Biochemist: A lone tryptophan stands out at this site on the CxC2-like cysteine cluster KDZ transposase-associated domain-containing protein from Sphaerobolus stellatus.

The target sequence is: MYEQEVPLEELQCCIRCDSTAACFDCMDCDLPGLYCRECLLHSHRFLPCHHVRKWTGEMFTSTTLVALGLVFTMGHNGDPCPHIYSDGGPQEMIFVDTNGIHEVKVGWCWCAKARSPTLQLFASHYFPASMLRPRNAFKFRVLKYFQMLNNVARTTPWDFVDTMTRLTNIINPRSLPVSRV

The starting minibinder is: NRGDRLDDLLSDDNVQELKEEFSFIFRFSRLIDEILRFRRRRRRDDEDDEEEVVEIFAEILEERDAYRSGGPGPISSSEGREIFRIFRDYLQ

The predicted pose of the binder on its target:
Amino acid sequence: MYEQEVPLEELQCCIRCDSTAACFDCMDCDLPGLYCRECLLHSHRFLPCHHVRKWTGEMFTSTTLVALGLVFTMGHNGDPCPHIYSDGGPQEMIFVDTNGIHEVKVGWCWCAKARSPTLQLFASHYFPASMLRPRNAFKFRVLKYFQMLNNVARTTPWDFVDTMTRLTNIINPRSLPVSRV
Amino acid sequence: NRGDRLDDLLSDDNVQELKEEFSFIFRFSRLIDEILRFRRRRRRDDEDDEEEVVEIFAEILEERDAYRSGGPGPISSSEGREIFRIFRDYLQ
Repeated sequence: MYEQEVPLEELQCCIRCDSTAACFDCMDCDLPGLYCRECLLHSHRFLPCHHVRKWTGEMFTSTTLVALGLVFTMGHNGDPCPHIYSDGGPQEMIFVDTNGIHEVKVGWCWCAKARSPTLQLFASHYFPASMLRPRNAFKFRVLKYFQMLNNVARTTPWDFVDTMTRLTNIINPRSLPVSRV
Repeated sequence: NRGDRLDDLLSDDNVQELKEEFSFIFRFSRLIDEILRFRRRRRRDDEDDEEEVVEIFAEILEERDAYRSGGPGPISSSEGREIFRIFRDYLQ
């Protein structure tokens, strides 16, 4: 049974700026309502591990903060690093948090005193899966959460990742276009 | 489109990689916790004892990278110490 949530008409104004171009919902924020794209990105510049969706006028469809243009920047209070090198453009990564699996584009700090990308991740409490050219990272609280779950329920790390996969699928189900059936 | 990205994100290969990586990080975290608990019971908290744990920490991570990437990527002693301190402080 597929019931679609329909936003109330008064909720289609952006909750941050009152723009009538609001069509994005964050599934992880506690604040109800729709954002316009620009306010969504600004509100989430420090929250890359939030799942979002787009209202098309008829249904919600899956999207990502990355697809909407979010770059998770290291340092500079969330602003792009002023010392951008051509080789140091934003890097695509997969982040795992307690709410699922997230596509993230990371903008490194390249200032003269900047630490390595790996250390920048550790400083933000993300454990990179490798020390050289990491593709994936796990938020420290996922490790802490799983340590407790393993102690209490004797779950395996393998099954925990399956759980994260299932959570991500449930939150961002694939659309099946009706016209393709 | 967006559906194709979700397919890529949760592809069988990506999920398999995440499972292997998380399993390693979990076992690594447990090992470090056990070493730290053992050393506290012996009351050997001088700088030489901590440096030994930092070396073990860095060596395991470097060996992991060498296995996955086909070549070593050494972690500097300064970087290894800072990473260790951040991780230890969070877990305690």

Structural biologist: These structures and binding effects are predictions, so experiments might disagree.

Biochemist: All substitutions go into the best binder so far, the template. With tryptophan in place of both Asp7 and Tyr90, would it lose grip?

Structural biologist: Yes, its predicted grip loosens. In binder helix 1, position 7 loses its salt bridge to target Arg174. In helix 4, Trp90 still touches target Phe140 but lacks tyrosine's hydrogen bond to the target's Arg141 backbone. Either loss could matter.

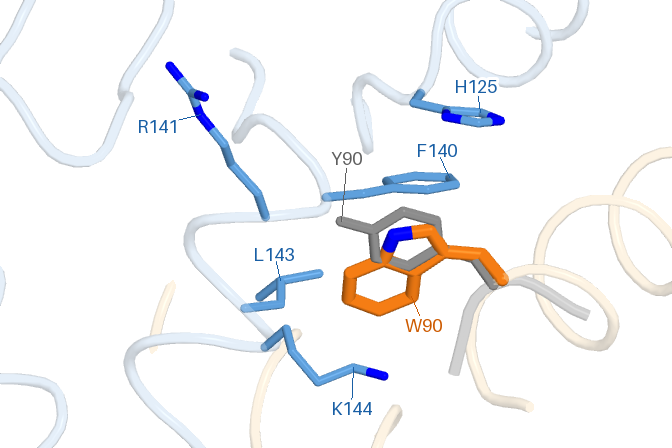
Tryptophan (orange) in place of binder Tyr90 (gray), near target Phe140, Arg141 and Lys144 (blue). Throughout, dashed lines are the polar contacts of just the one model drawn; a bond that most other predictions lack is treated as absent in the text.

Biochemist: True or false: leucine in place of Ile25 and asparagine in place of Gln92 leave binding about equal?

Structural biologist: True, as modelled, so the template stays. Leu25, in helix 2, keeps target Phe127 and Phe138 while losing Leu143, apparently a tolerable change of shape. The binder's terminal Gln92 has little contact to lose.

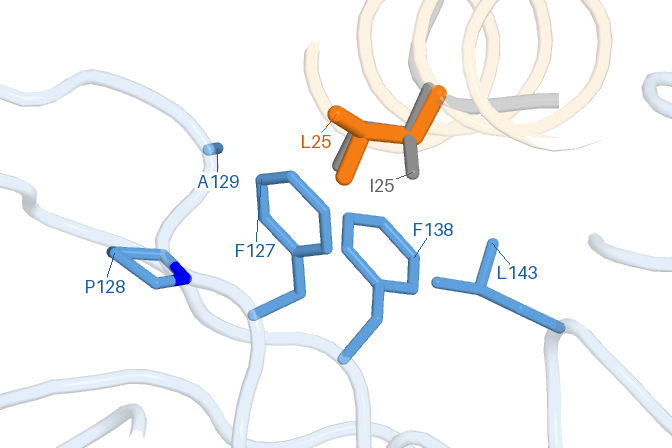
Leucine in place of binder Ile25, near target Phe127, Phe138 and Leu143.

Biochemist: Is binding better or worse with leucine in place of Asp7, methionine of Lys19, arginine of Glu79 and alanine of Glu82?

Structural biologist: Far worse, by prediction. The substitutions remove the salt-bridge partners of target Arg174, Asp162 and Arg115, and replace a hydrogen-bond partner of Ser116. No reliable pose emerges, so the new contacts are unknown.

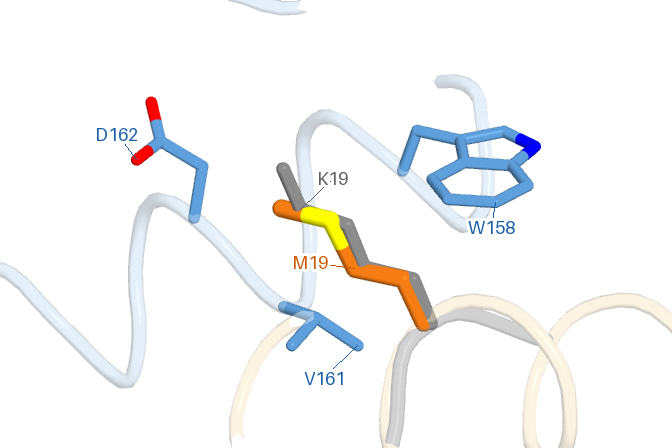
Methionine in place of binder Lys19, with target Trp158, Val161 and Asp162.

Biochemist: How would you categorise serine in place of Arg5 with arginine in place of Ile86?

Structural biologist: Affinity-reducing, in the model. Binder Ile86 lies against target Phe122 and Phe140; arginine keeps only Phe122, and its charge probably suits that patch poorly. Ser5 also gives up some glancing contacts.

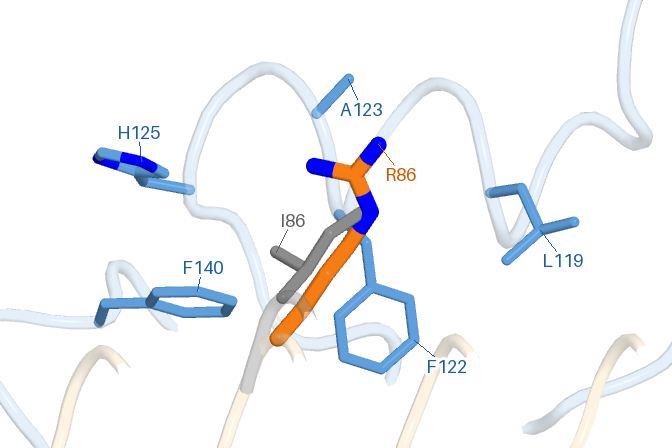
Arginine in place of binder Ile86, near target Phe122 and Phe140.

Biochemist: Does binding strengthen with methionine in place of Leu6 and Gln16, leucine of Phe26 and proline of Leu61?

Structural biologist: No, it is predicted to weaken. Both methionines keep the old contacts, but Leu26 trades target Gln147 and Asn150 for Leu143. Pro61 loses target Met131 and may distort binder helix 3.

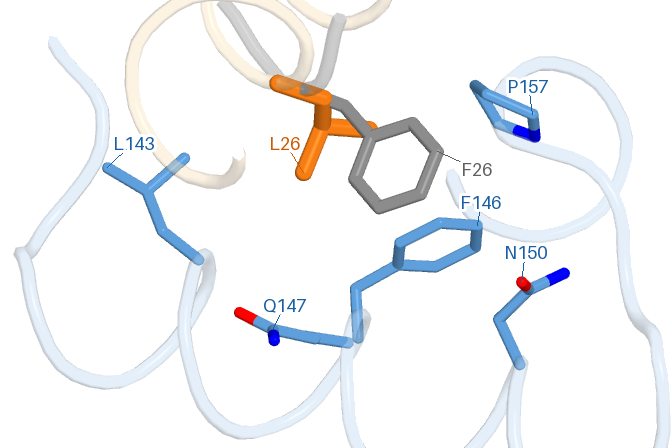
Leucine in place of binder Phe26, near target Phe146, Gln147 and Asn150.

Biochemist: Would a variant with leucine in place of Arg2, methionine of Ile32, glutamine of Asp33 and threonine of Pro74 beat the template?

Structural biologist: Probably not; they are predicted to be even, and the template stays. Leu2 reaches target Thr63, Gln33 hydrogen-bonds to target Gln147, and Thr74 touches target Leu132, while position 32 remains unengaged. The contacts don't explain the lack of gain.

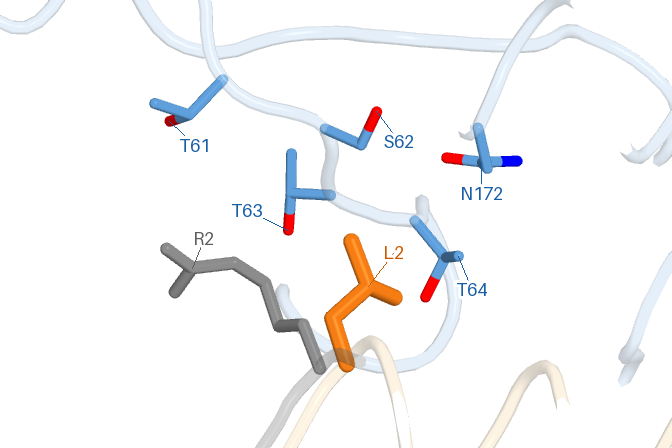
Leucine in place of binder Arg2, near target Thr63.

Biochemist: Would the binder lose grip with lysine in place of Arg2, leucine of Ile25 and Ile86, and glutamate of Asp65?

Structural biologist: Yes, a looser grip is expected. Glu65 preserves the hydrogen bonds to the target backbone at Met131 and Leu132, and position 2 still has no steady partner. Leu25 again loses target Leu143, tolerated earlier, so Leu86 losing target Phe140 is a plausible cause.

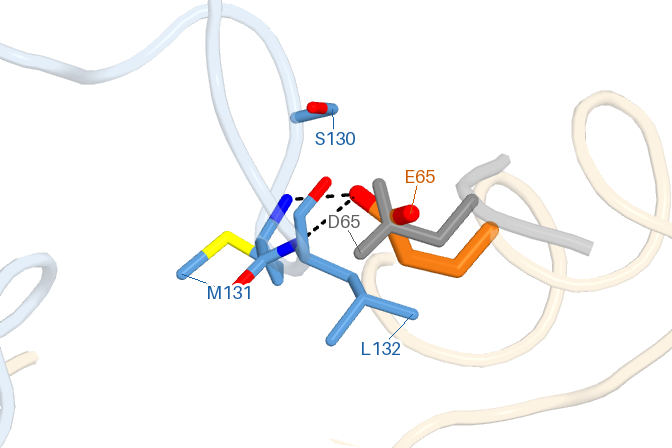
Glutamate in place of binder Asp65, near target Ser130, Met131 and Leu132.

Biochemist: True or false: a variant with phenylalanine in place of Leu10 and tyrosine in place of Phe22 matches the template?

Structural biologist: False; computed binding is far worse. Tyr22 occupies the same hydrophobic pocket, including target Phe138, Phe146 and Phe160, where burying a hydroxyl may be costly. Binder Phe10 and Leu18 also both lose target Ile101, so either substitution could be responsible.

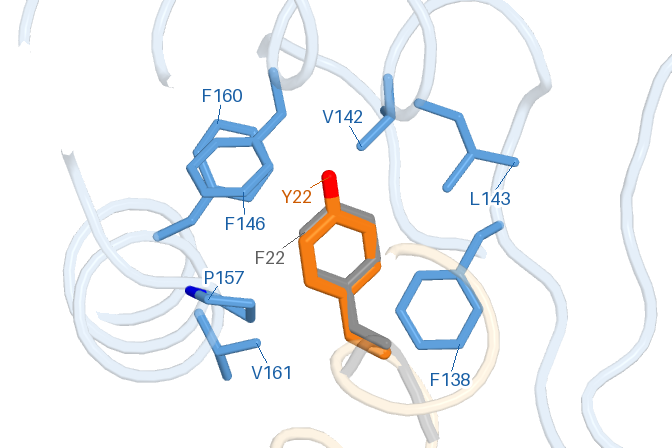
Tyrosine in place of binder Phe22, among target Phe138, Phe146 and Phe160.

Biochemist: Better or worse with serine in place of Arg5 and aspartate in place of Phe87?

Structural biologist: Far worse, the model suggests, and the pose shifts. Binder Phe87 rests against target Phe127, Phe140 and Leu143, none of which aspartate holds. Position 5 only grazes the target either way, so I suspect the swap of a hydrophobic ring for a charge.

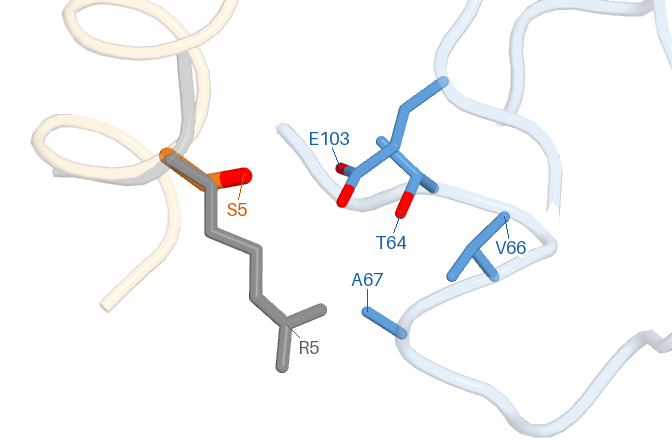
Serine in place of binder Arg5, near target Thr64, Val66 and Glu103.

Biochemist: Categorise isoleucine in place of Leu18, glycine of Lys19, methionine of Phe22 and valine of Ile75.

Structural biologist: Affinity-reducing, by prediction. Met22 reaches less of the pocket, while Gly19 loses the salt bridge to target Asp162 and may destabilise its helix. Ile18 exchanges some neighbours, and Val75 keeps target Met131.

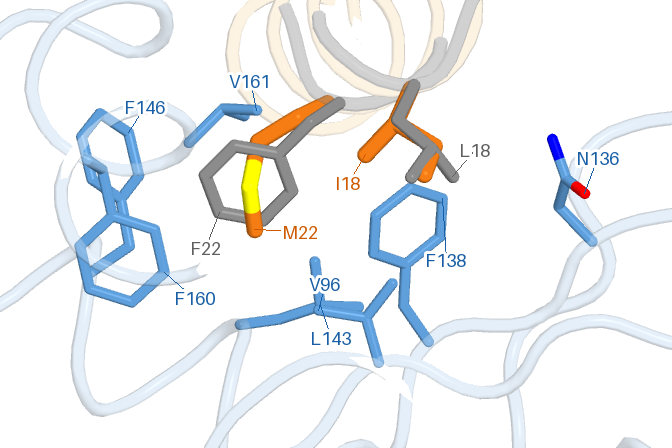
Methionine in place of binder Phe22 and isoleucine in place of Leu18, near target Val96, Phe138 and Phe146.

Biochemist: Does histidine in place of Phe26, with glutamate in place of Gly71, strengthen the hold?

Structural biologist: Yes, predicted binding strengthens, and this variant becomes the template. His26 keeps phenylalanine's contacts with target Phe146, Gln147, Asn150 and Pro157, a partly polar patch that may suit it. In a binder loop where glycine has no steady partner, Glu71 meets target Leu132 and forms a salt bridge with Arg133. Binder Arg30 also gains a hydrogen bond to target Asn150. Neither substitution can take sole credit.

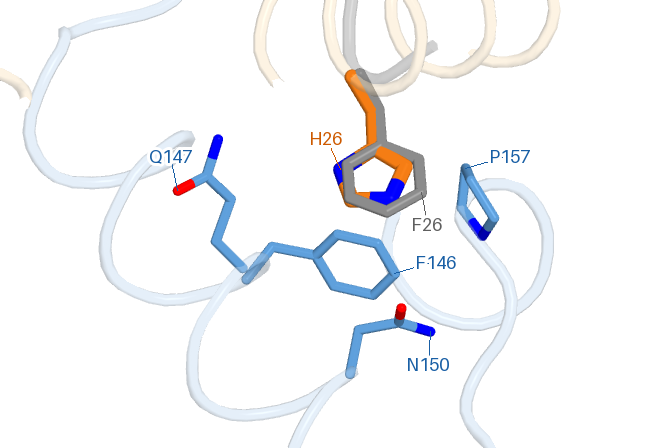
Histidine in place of binder Phe26, near target Phe146, Gln147, Asn150 and Pro157.

Biochemist: Would alanine in place of Glu21, with methionine in place of Phe28, beat this new template?

Structural biologist: Probably not; it is expected to fall short. Ala21 keeps target Ala129 and Phe138 but loses the hydrogen bond to Asn136, which may matter. Met28 still touches target Phe127.

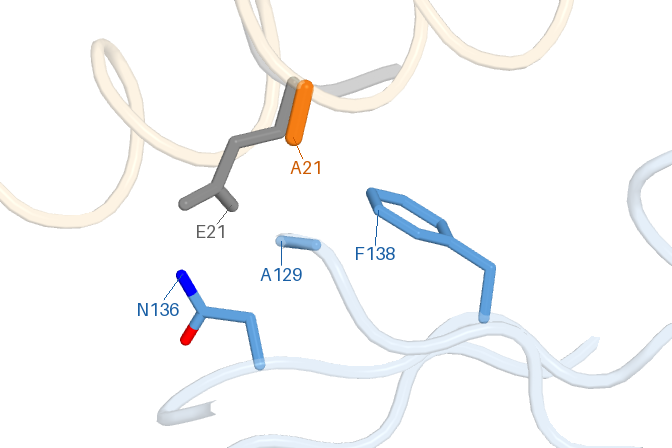
Alanine in place of binder Glu21, near target Ala129, Asn136 and Phe138.

Biochemist: Would tryptophan in place of Asp65 and tyrosine in place of Phe87 loosen the grip?

Structural biologist: Yes, the modelled grip loosens. Trp65 spreads further over the target, but exchanges hydrogen bonds to the target's Met131 and Leu132 backbone for bonding to Ala129. Tyr87 keeps its aromatic neighbours, though its hydroxyl may be unwelcome there.

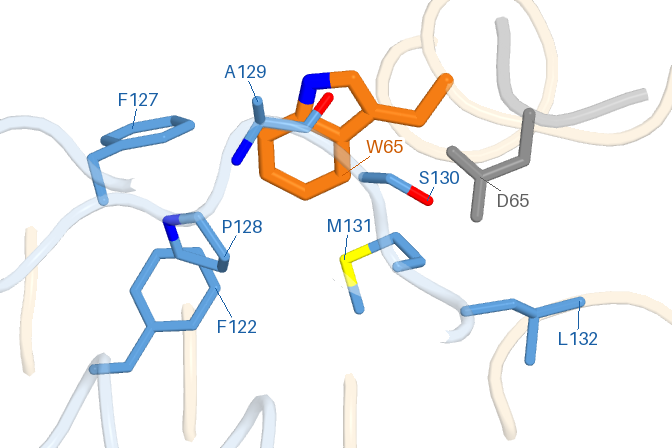
Tryptophan in place of binder Asp65, near target Ala129, Met131 and Leu132.

Biochemist: True or false: threonine in place of Asp4, arginine of Gln16, aspartate of Glu21 and methionine of Ile83 leave binding about equal?

Structural biologist: False; this variant is predicted to bind better and becomes the template. Met83 keeps target Phe122 and adds Thr118 and Leu119, perhaps through its longer reach. Asp21 preserves the hydrogen bond to target Asn136. Arg16 loses target Trp158, and position 4 remains unengaged. The added packing could explain the gain, but no variant isolates it.

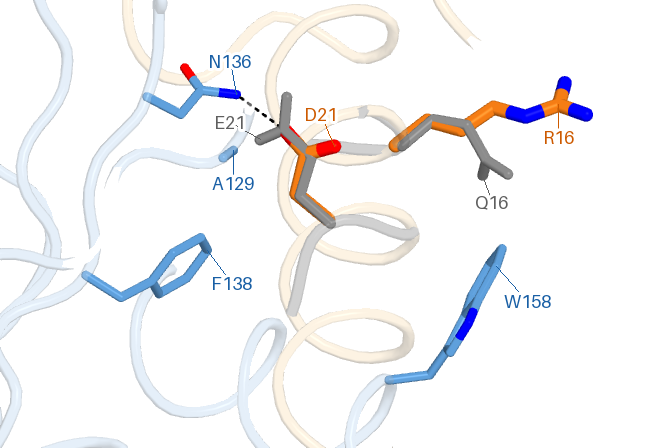
Aspartate in place of binder Glu21 and arginine in place of Gln16, with target Asn136, Phe138 and Trp158.

Biochemist: Better or worse with alanine in place of Leu9, tryptophan of Ile25, asparagine of Ser29 and tyrosine of Asp33?

Structural biologist: Far worse by prediction, with a different pose. Trp25 leaves target Phe138 and Leu143 for Phe122 and Met131, possibly because it is too bulky. Ala9 loses the target's strand residues Ile94, Ile101 and Glu103, and neither Asn29 nor Tyr33 holds target Gln147.

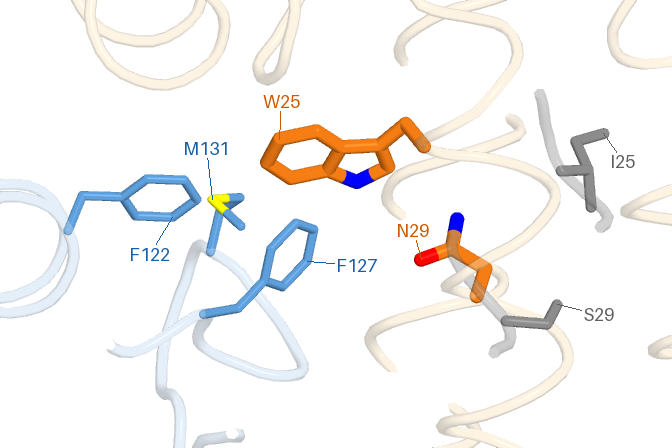
Tryptophan in place of binder Ile25 and asparagine in place of Ser29, near target Phe122, Phe127 and Met131, with the old binder laid onto the new pose.

Biochemist: Which design comes out best overall?

Structural biologist: The template carrying Thr4, Arg16, Asp21, His26, Glu71 and Met83, predicted to bind far better than the start, with a confidently modelled interface: NRGTRLDDLLSDDNVRELKEDFSFIHRFSRLIDEILRFRRRRRRDDEDDEEEVVEIFAEILEERDAYRSGEPGPISSSEGREMFRIFRDYLQ

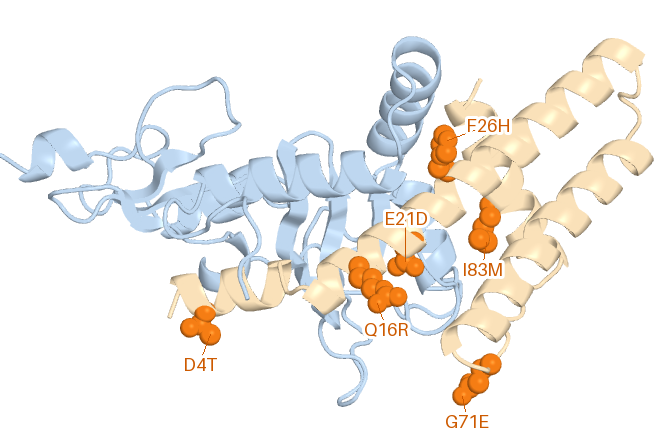
The final complex, with the target pale blue, the binder pale orange and side chains that differ from the start as orange spheres.

Biochemist: What does this target want from a binder?

Structural biologist: The predictions favor a hydrophobic centre: phenylalanine at binder positions 22 and 87, medium aliphatic side chains at 9, 10, 18 and 25, methionine at 83 and isoleucine at 86. Around it they favor polar partners: binder Lys19 for target Asp162, Glu71 for target Arg133, Glu82 for target Arg115, an acid at 21 for target Asn136, His26 beside target Asn150, and binder Asp65 and Tyr90 for the target backbone.

They disfavor charges, hydroxyls or excess bulk in the centre, proline or glycine in contacting helices, and stripping away salt bridges. Because the substitutions come in groups, each preference remains an inference.